# Fitting a minibinder to a DUF551 helical surface

Leucine and alanine side chains offer a binder surface to bury, but charged neighbors and exposed backbone groups need new partners when water is pushed away. This site on a DUF551 domain-containing protein from Mesorhizobium presents both demands to a 94-residue minibinder. Every structure and verdict on binding here is computed, and none is measured.

Target sequence: MADRVTITEALQEALGLAKLAARLTGCRRDDDYVAGVRAKIEAAISFGIARPLDEYHEDYGFVTWWTWRDGAWLGEPSYIGSPNCSDWPGYPTHWTPHPEFPEAPQ

Starting binder: SKSFKERLAELAKKYEDDPEMQNIIAAVGEGYDIDDDDELYAVFRRAFGDDKSREEIVELILKLQKIILVEAIEEEDNPQAIKIYHEILDEIFN

Modelled complex:
């Protein structure tokens, strides 16, 4: 059975190739194009990695909240609020950016 | 999940009738772990001789990068992940 590639694995492979290309463009020259490719891939990798609560900011908007419980990560929707709300439940420890919403219904 | 060397081996099999792809895949596999830039370049020079410039070799590496991302799209069921891959491809190759 073939293993499926995760988004993080594919992006890390693509990042490795971008770094390899950068090394060949003059053995350490920061080509604007190649450096741009690295920056875009690094940003995408960070988007998919769960981040600790102290990195959250209200300007990020809707997120998924994560709690480690009984050997698994449990995700909760944005409707439970945010850490700055007075009725914040307090148990989430991490967050991930919310996936892009579907197009609004007509 | 699959190691990068395993991915390269599968790609080499898929592109077995494409000598240019065979050469770049093999060179990437050999060079990926090399820390010395002169040794790294020697791997690619050995693979391509005088037939390709340094810039043309870089273009082949970026072509391989595109192939890896496109194949990840083809395996992906999650629409949000597919959209992220497409955004990256658009930013890199446009």
């Amino acid at each position: 059975m073939a293993d499926r590639v995760t988004i993080t694995e594919a992006l890390q492979e693509a990042l490795g190739l971008a770094k390899l290309a950068a090394r060949l463009t003059g053995c350490r020259r920061d080509d604007d194009y190649v450096a741009g490719v690295r920056a875009k891939i690094e940003a995408a990798i960070s988007f998919g990695i769960a981040r600790p609560l102290d990195e959250y900011h209200e300007d990020y908007g809707f997120v998924t909240w994560w709690t480690w419980r009984d050997g698994a990560w449990l995700g909760e929707p944005s409707y439970i609020g945010s850490p700055n709300c007075s009725d914040w439940p307090g148990y989430p420890t991490h967050w991930t950016p919310h996936p892009e919403f579907p197009e609004a219904p007509q | 999940s699959k190691s990068f060397k395993e991915r390269l081996a599968e790609l080499a099999k898929k592109y077995e009738d494409d000598p240019e792809m065979q050469n770049i895949i093999a060179a990437v596999g050999e060079g990926y772990d090399i820390d010395d830039d002169d040794e790294l370049y020697a791997v690619f020079r050995r693979a391509f001789g005088d037939d390709k410039s340094r810039e043309e070799i870089v273009e082949l590496i970026l072509k391989l990068q595109k192939i890896i991302l496109v194949e990840a799209i083809e395996e992906e069921d999650n629409p949000q992940a597919i959209k992220i891959y497409h955004e990256i491809l658009d930013e890199i190759f446009n």

Each design is compared with the incumbent, the best so far, and its substitutions carry forward only if it takes that place.

## The rim of the site

Binder Tyr41 and Arg54 both lie against target Leu24, and Arg54 also touches Thr25 and hydrogen-bonds to the Leu24 backbone. What follows from Tyr41Phe with Arg54Gly? The design is level with the incumbent by the score and is set aside. Phe41 still covers Leu24, suggesting that the hydroxyl is dispensable. Gly54 has no lasting contact, though new ones at target Ile7 and Lys40 may compensate.

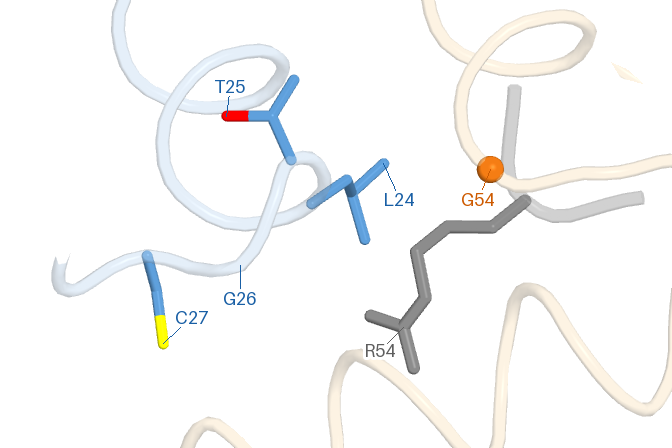
Arg54Gly near target Leu24, Thr25, Gly26 and Cys27, with the old side chain gray, the new orange and target residues blue. In every panel, a dashed line is a polar contact in that particular model; the description keeps to bonds found in a majority of the models.

Binder Ser1 hydrogen-bonds to target Asp3 and Glu9, while Asp37 forms a salt bridge with target Arg23. How does Ser1Trp with Asp37Val fare? It is far inferior by the score, with no reliable placement on the target. Losing polar partners at both edges is a plausible cause, but neither substitution can be blamed individually.

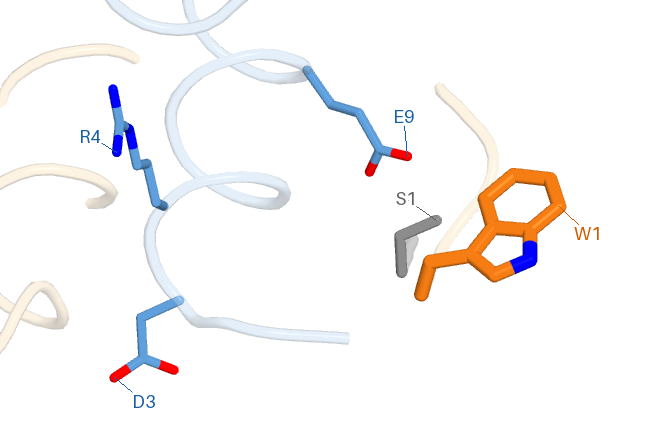
Ser1Trp beside target Asp3, Arg4 and Glu9.

What does Lys2Ala do, given that binder Lys2 rests on target Asp3 and hydrogen-bonds to its backbone? By the score, little changes. Ala2 loses that contact, and binder Ser1 releases target Glu9. Such terminal bonds probably contribute little because water readily replaces them.

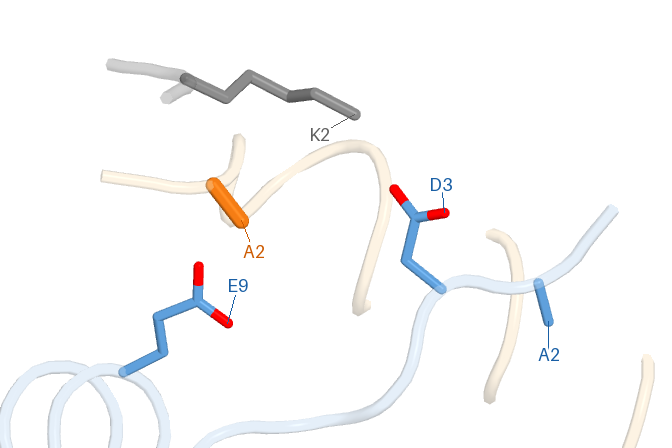
Lys2Ala with target Ala2, Asp3 and Glu9.

## The leucine patch and neighboring loop

Val28, in binder helix 2, sits against target Leu17 and Leu20. What is the effect of Val28Tyr? The design is far inferior by the score, and its binding arrangement becomes uncertain. A large ring with a hydroxyl probably cannot fit where the compact valine meets the leucines.

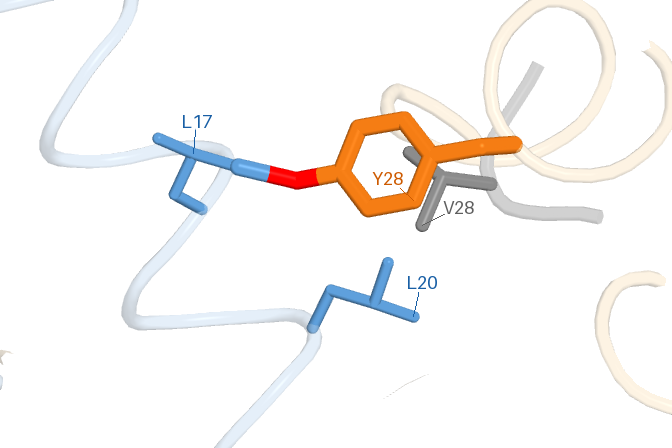
Val28Tyr at target Leu17 and Leu20.

Binder Asp35, in a loop, hydrogen-bonds to target Arg23 through its backbone. What happens with Asp35Tyr? By the score it is far inferior, and no dependable complex emerges. Tyrosine has the same backbone groups, so the aspartate may matter by shaping the loop or supplying negative charge near the arginine.

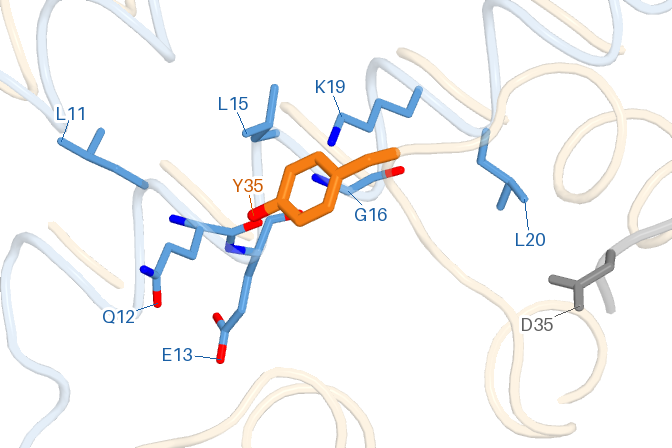
Asp35Tyr overlaid on the earlier design's pose, with target Leu11, Gln12, Glu13, Leu15, Gly16, Lys19 and Leu20.

## The faces of helices 4 and 5

Ile88, in binder helix 5, touches target Leu11. Does moving a methyl branch, as in Ile88Leu, matter? The design is superior by the score and becomes the incumbent. Leu88 meets target Ala44 and Ile49 instead, binder Tyr85 also reaches Ile49, and the backbones of binder Glu91 and Phe93 bond to target Lys40 and Tyr33. Leucine's shape appears to let the helix settle differently.

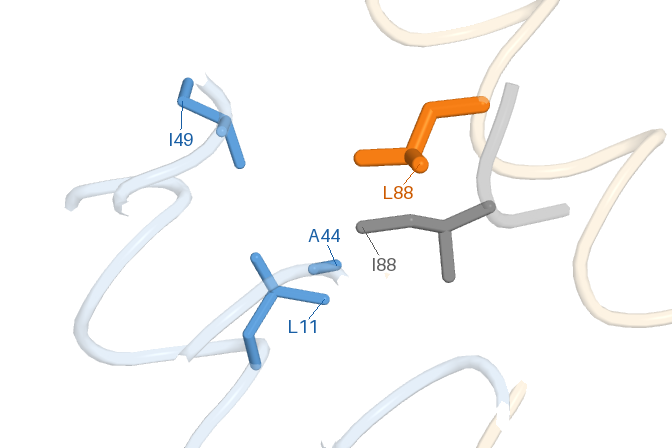
Ile88Leu with target Leu11, Ala44 and Ile49, the old binder overlaid on the new pose.

In this incumbent, Ile73 of helix 4 contacts target Ile7. Where does Ile73Ala lead? It is inferior by the score. Ala73 falls short of the target, and binder Tyr85 and Phe93 lose contacts with target Ile49, Tyr33 and Val37. The isoleucine's bulk may both cover Ile7 and support helix 5.

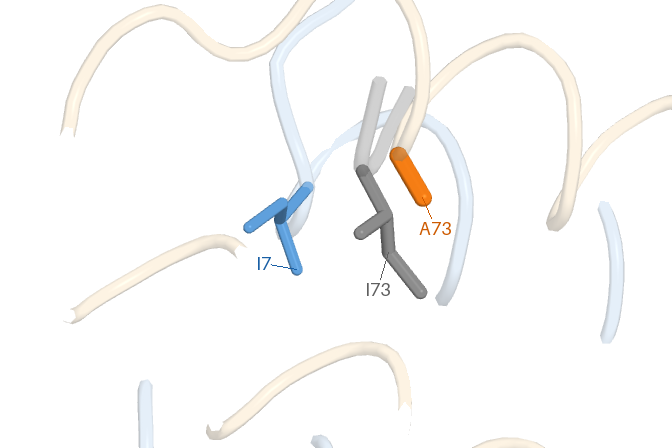
Ile73Ala beside target Ile7.

Binder Glu91 bonds through its backbone to target Lys40 and pairs with Arg51, but also lies near the like-charged target Glu55. What does Glu91Asp bring? The result is comparable by the score, so Glu91 stays. The shorter Asp91 keeps the backbone bond while losing both the attraction and the repulsion, which may roughly cancel.

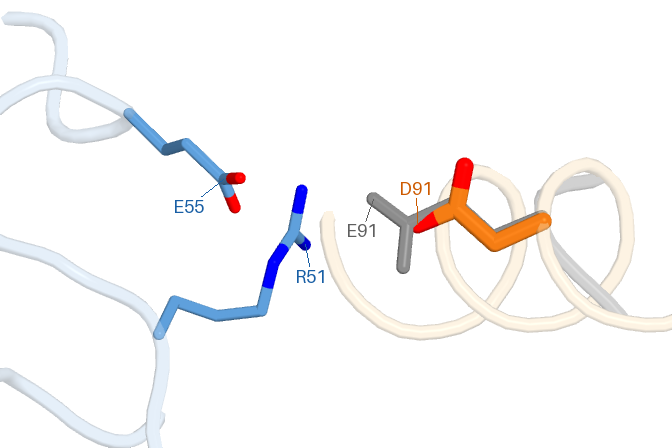
Glu91Asp with target Arg51 and Glu55.

The binder's own Glu55, in helix 4, makes no persistent contact with the target. How does the charge reversal Glu55Arg turn out? Superior by the score, it becomes the incumbent. Arg55 lies against target Asp30 and forms a salt bridge, while binder Val58 gains contact with target Leu24. The new pairing seemingly outweighs the nearness of target Arg29 and some lost packing by binder Arg7 and Arg54.

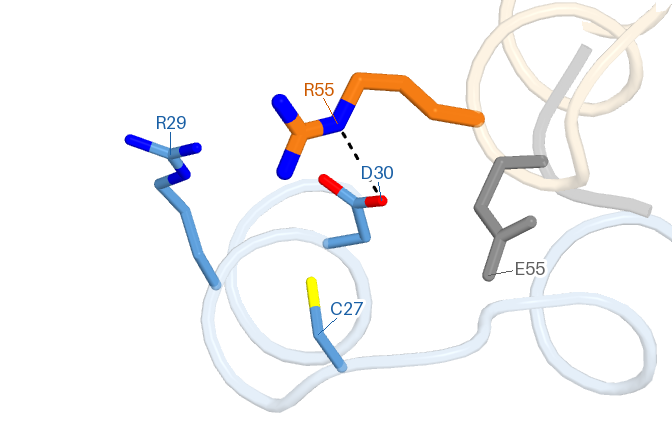
Glu55Arg near target Cys27, Arg29 and Asp30.

## Backbone contacts along the edges

Binder Asp35 still bonds through its backbone to target Arg23. What does Asp35Tyr do with Leu88 and Arg55 present? It is inferior by the score, though less drastically than before. Tyr35 retains the bond, so that contact cannot explain the decline. A role for aspartate's charge or loop geometry would fit both results.

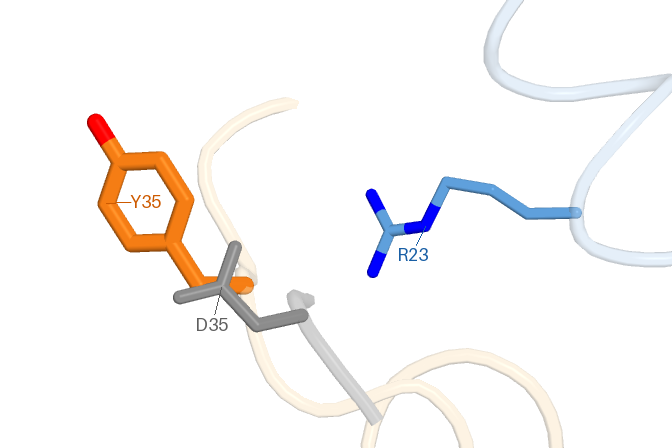
Asp35Tyr beside target Arg23.

Glu75, in binder helix 4, touches target Arg4, bonds to it through the binder backbone, and hydrogen-bonds to the backbone of target Val5. Does Glu75Gln alter matters? The design is about equal by the score and is not kept. Gln75 preserves these contacts, suggesting that they need hydrogen-bonding groups more than charge.

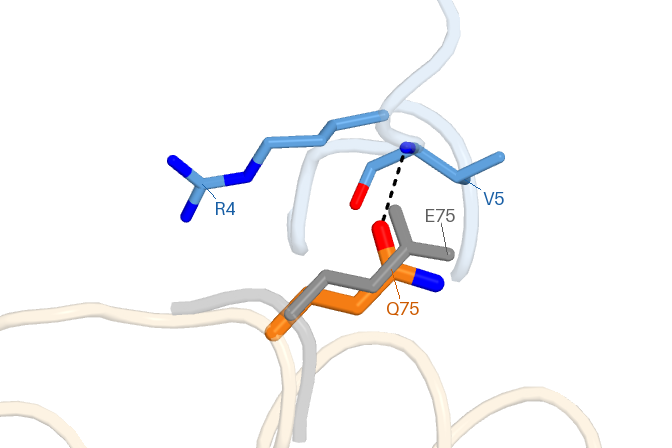
Glu75Gln with target Arg4 and Val5.

Binder Arg54 now contributes just its hydrogen bond to the backbone of target Leu24. What comes of Arg54Ala? The design is far inferior by the score and has no trustworthy docking position. Alanine cannot make that bond, but neither can the glycine tolerated earlier alongside Tyr41Phe. The surrounding sequence may matter; the contacts do not settle it.

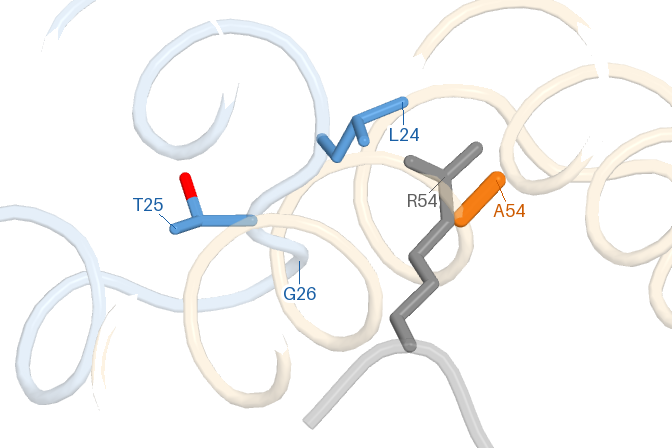
Arg54Ala overlaid on the earlier design's pose, near target Leu24, Thr25 and Gly26.

Binder Glu75 holds target Arg4 and Val5, while Ile84 in helix 5 rests on target Tyr60, Trp95 and Pro97. How does Glu75Gln with Ile84Gln compare? The pair is superior by the score, and both pass into the new incumbent. Gln75 keeps its hydrogen bonds, and Gln84 has no stable target contact. Binder Arg7 gains a salt bridge to target Glu9, and binder Asp77 no longer sits near the like-charged target Glu100. Since Glu75Gln alone changes little, Ile84Gln seems responsible, by itself or in combination, perhaps by letting the binder shift.

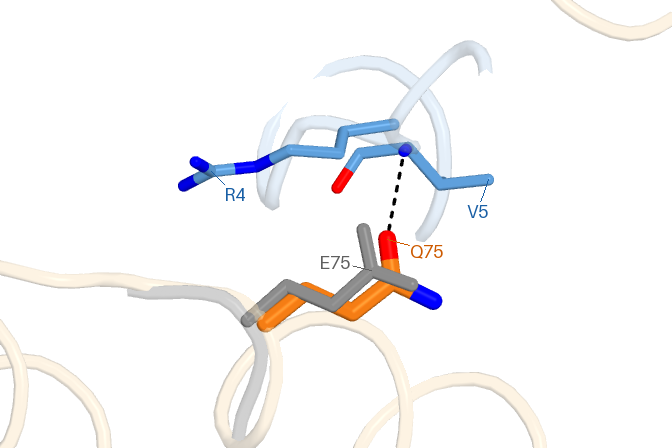
Glu75Gln with target Arg4 and Val5, the old binder overlaid on the new pose.

## Side chains around the nonpolar face

Binder Ile34 bonds through its loop backbone to target Arg23, and Tyr41 in helix 3 covers target Leu24. What results from Ile34Glu with Tyr41Leu? By the score, the design is inferior. Both contacts survive, but the bridge from binder Arg7 to target Glu9 disappears. Leucine may cover Leu24 less well than a ring, although this pair alone cannot assign the cause.

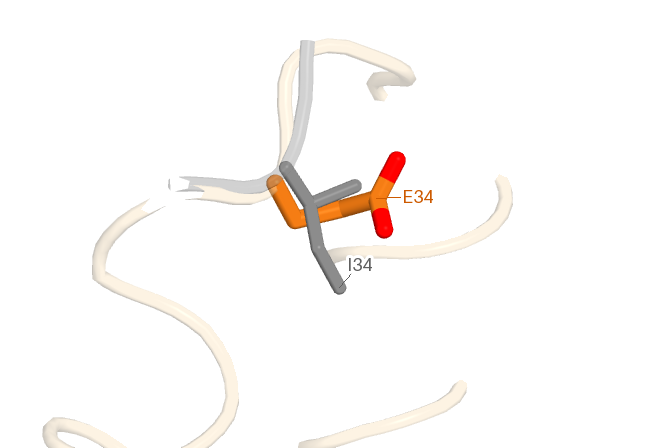
Ile34Glu in the binder loop.

Gln65, in binder helix 4, lies on target Ala14 and Leu17 and hydrogen-bonds to the Ala14 backbone, while Glu91 now only grazes target Lys40. What do Gln65Leu and Glu91Tyr achieve together? They are on a par with the incumbent by the score and are dropped. Leu65 adds contact with target Ala18 and Ile41, and Tyr91 lies on Lys40 with a backbone bond to it. The extra packing may merely offset losing the glutamine's bond and the bridge between binder Arg7 and target Glu9.

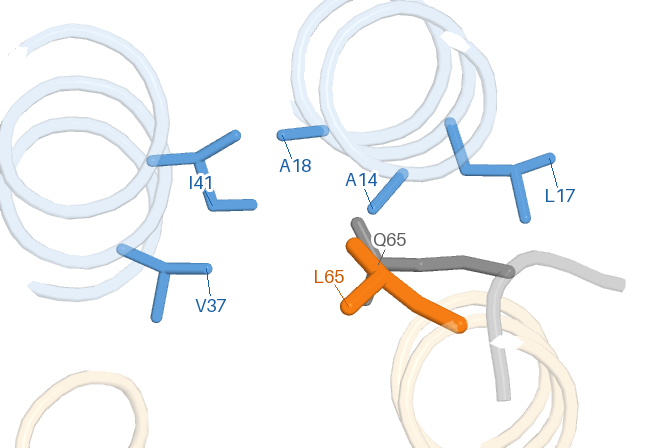
Gln65Leu among target Ala14, Leu17, Ala18, Val37 and Ile41.

What does Ile34Glu do alone, at the binder's backbone contact with target Arg23? It is essentially unchanged by the score, and the incumbent stands. Glu34 keeps the bond, which needs no particular side chain, although binder Arg7 again loses target Glu9. This points to Tyr41Leu, alone or in combination, as the cause of the earlier decline.

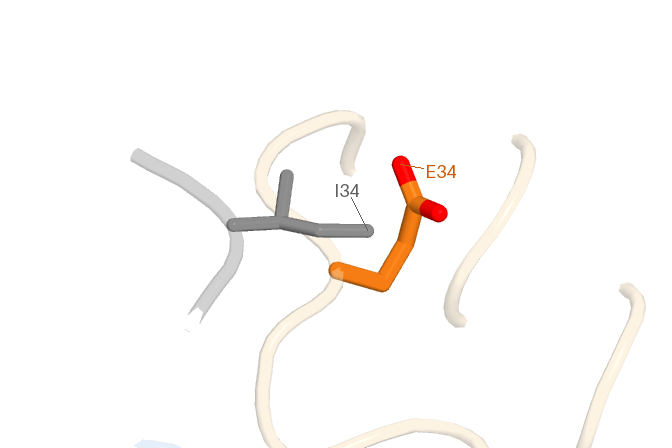
Ile34Glu as a single substitution in the binder loop.

## The assembled interface

The best design carries Glu55Arg, Glu75Gln, Ile84Gln and Ile88Leu. It is far superior to the start by the score, and its interface is predicted with confidence.

Final binder: SKSFKERLAELAKKYEDDPEMQNIIAAVGEGYDIDDDDELYAVFRRAFGDDKSRREIVELILKLQKIILVEAIEQEDNPQAIKQYHELLDEIFN

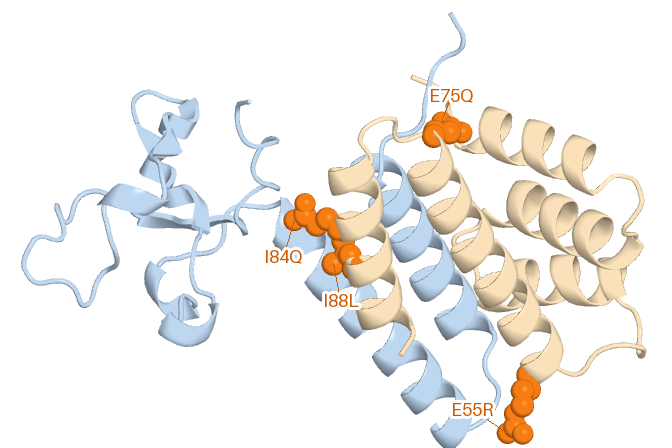
The final complex, target pale blue and binder pale orange, with side chains that differ from the start as orange spheres.

The predictions favor closely fitted nonpolar side chains over target Leu17, Leu20 and Leu24: compact valine at binder position 28 and probably an aromatic ring at 41, alongside the untested Phe4, Leu40, Phe44, Ile61 and Leu64. They favor leucine at binder 88, facing target Ala44, and more bulk than alanine at 73.

Around that core, they favor arginine at binder 55 for target Asp30, aspartate at 35, and retaining Arg54 and the Asp37 bridge to target Arg23, though Asp37 is never changed alone. Binder 75 accepts glutamate or glutamine, and glutamine at 84 is favored with Gln75. Binder positions 2, 34 and 91 appear tolerant.

The predictions disfavor tyrosine at binder 28 or 35, alanine at 54 or 73, Ser1Trp combined with Asp37Val, and probably leucine at 41. Additional contacts do not by themselves raise predicted affinity; shape and suitably placed charge appear to matter more.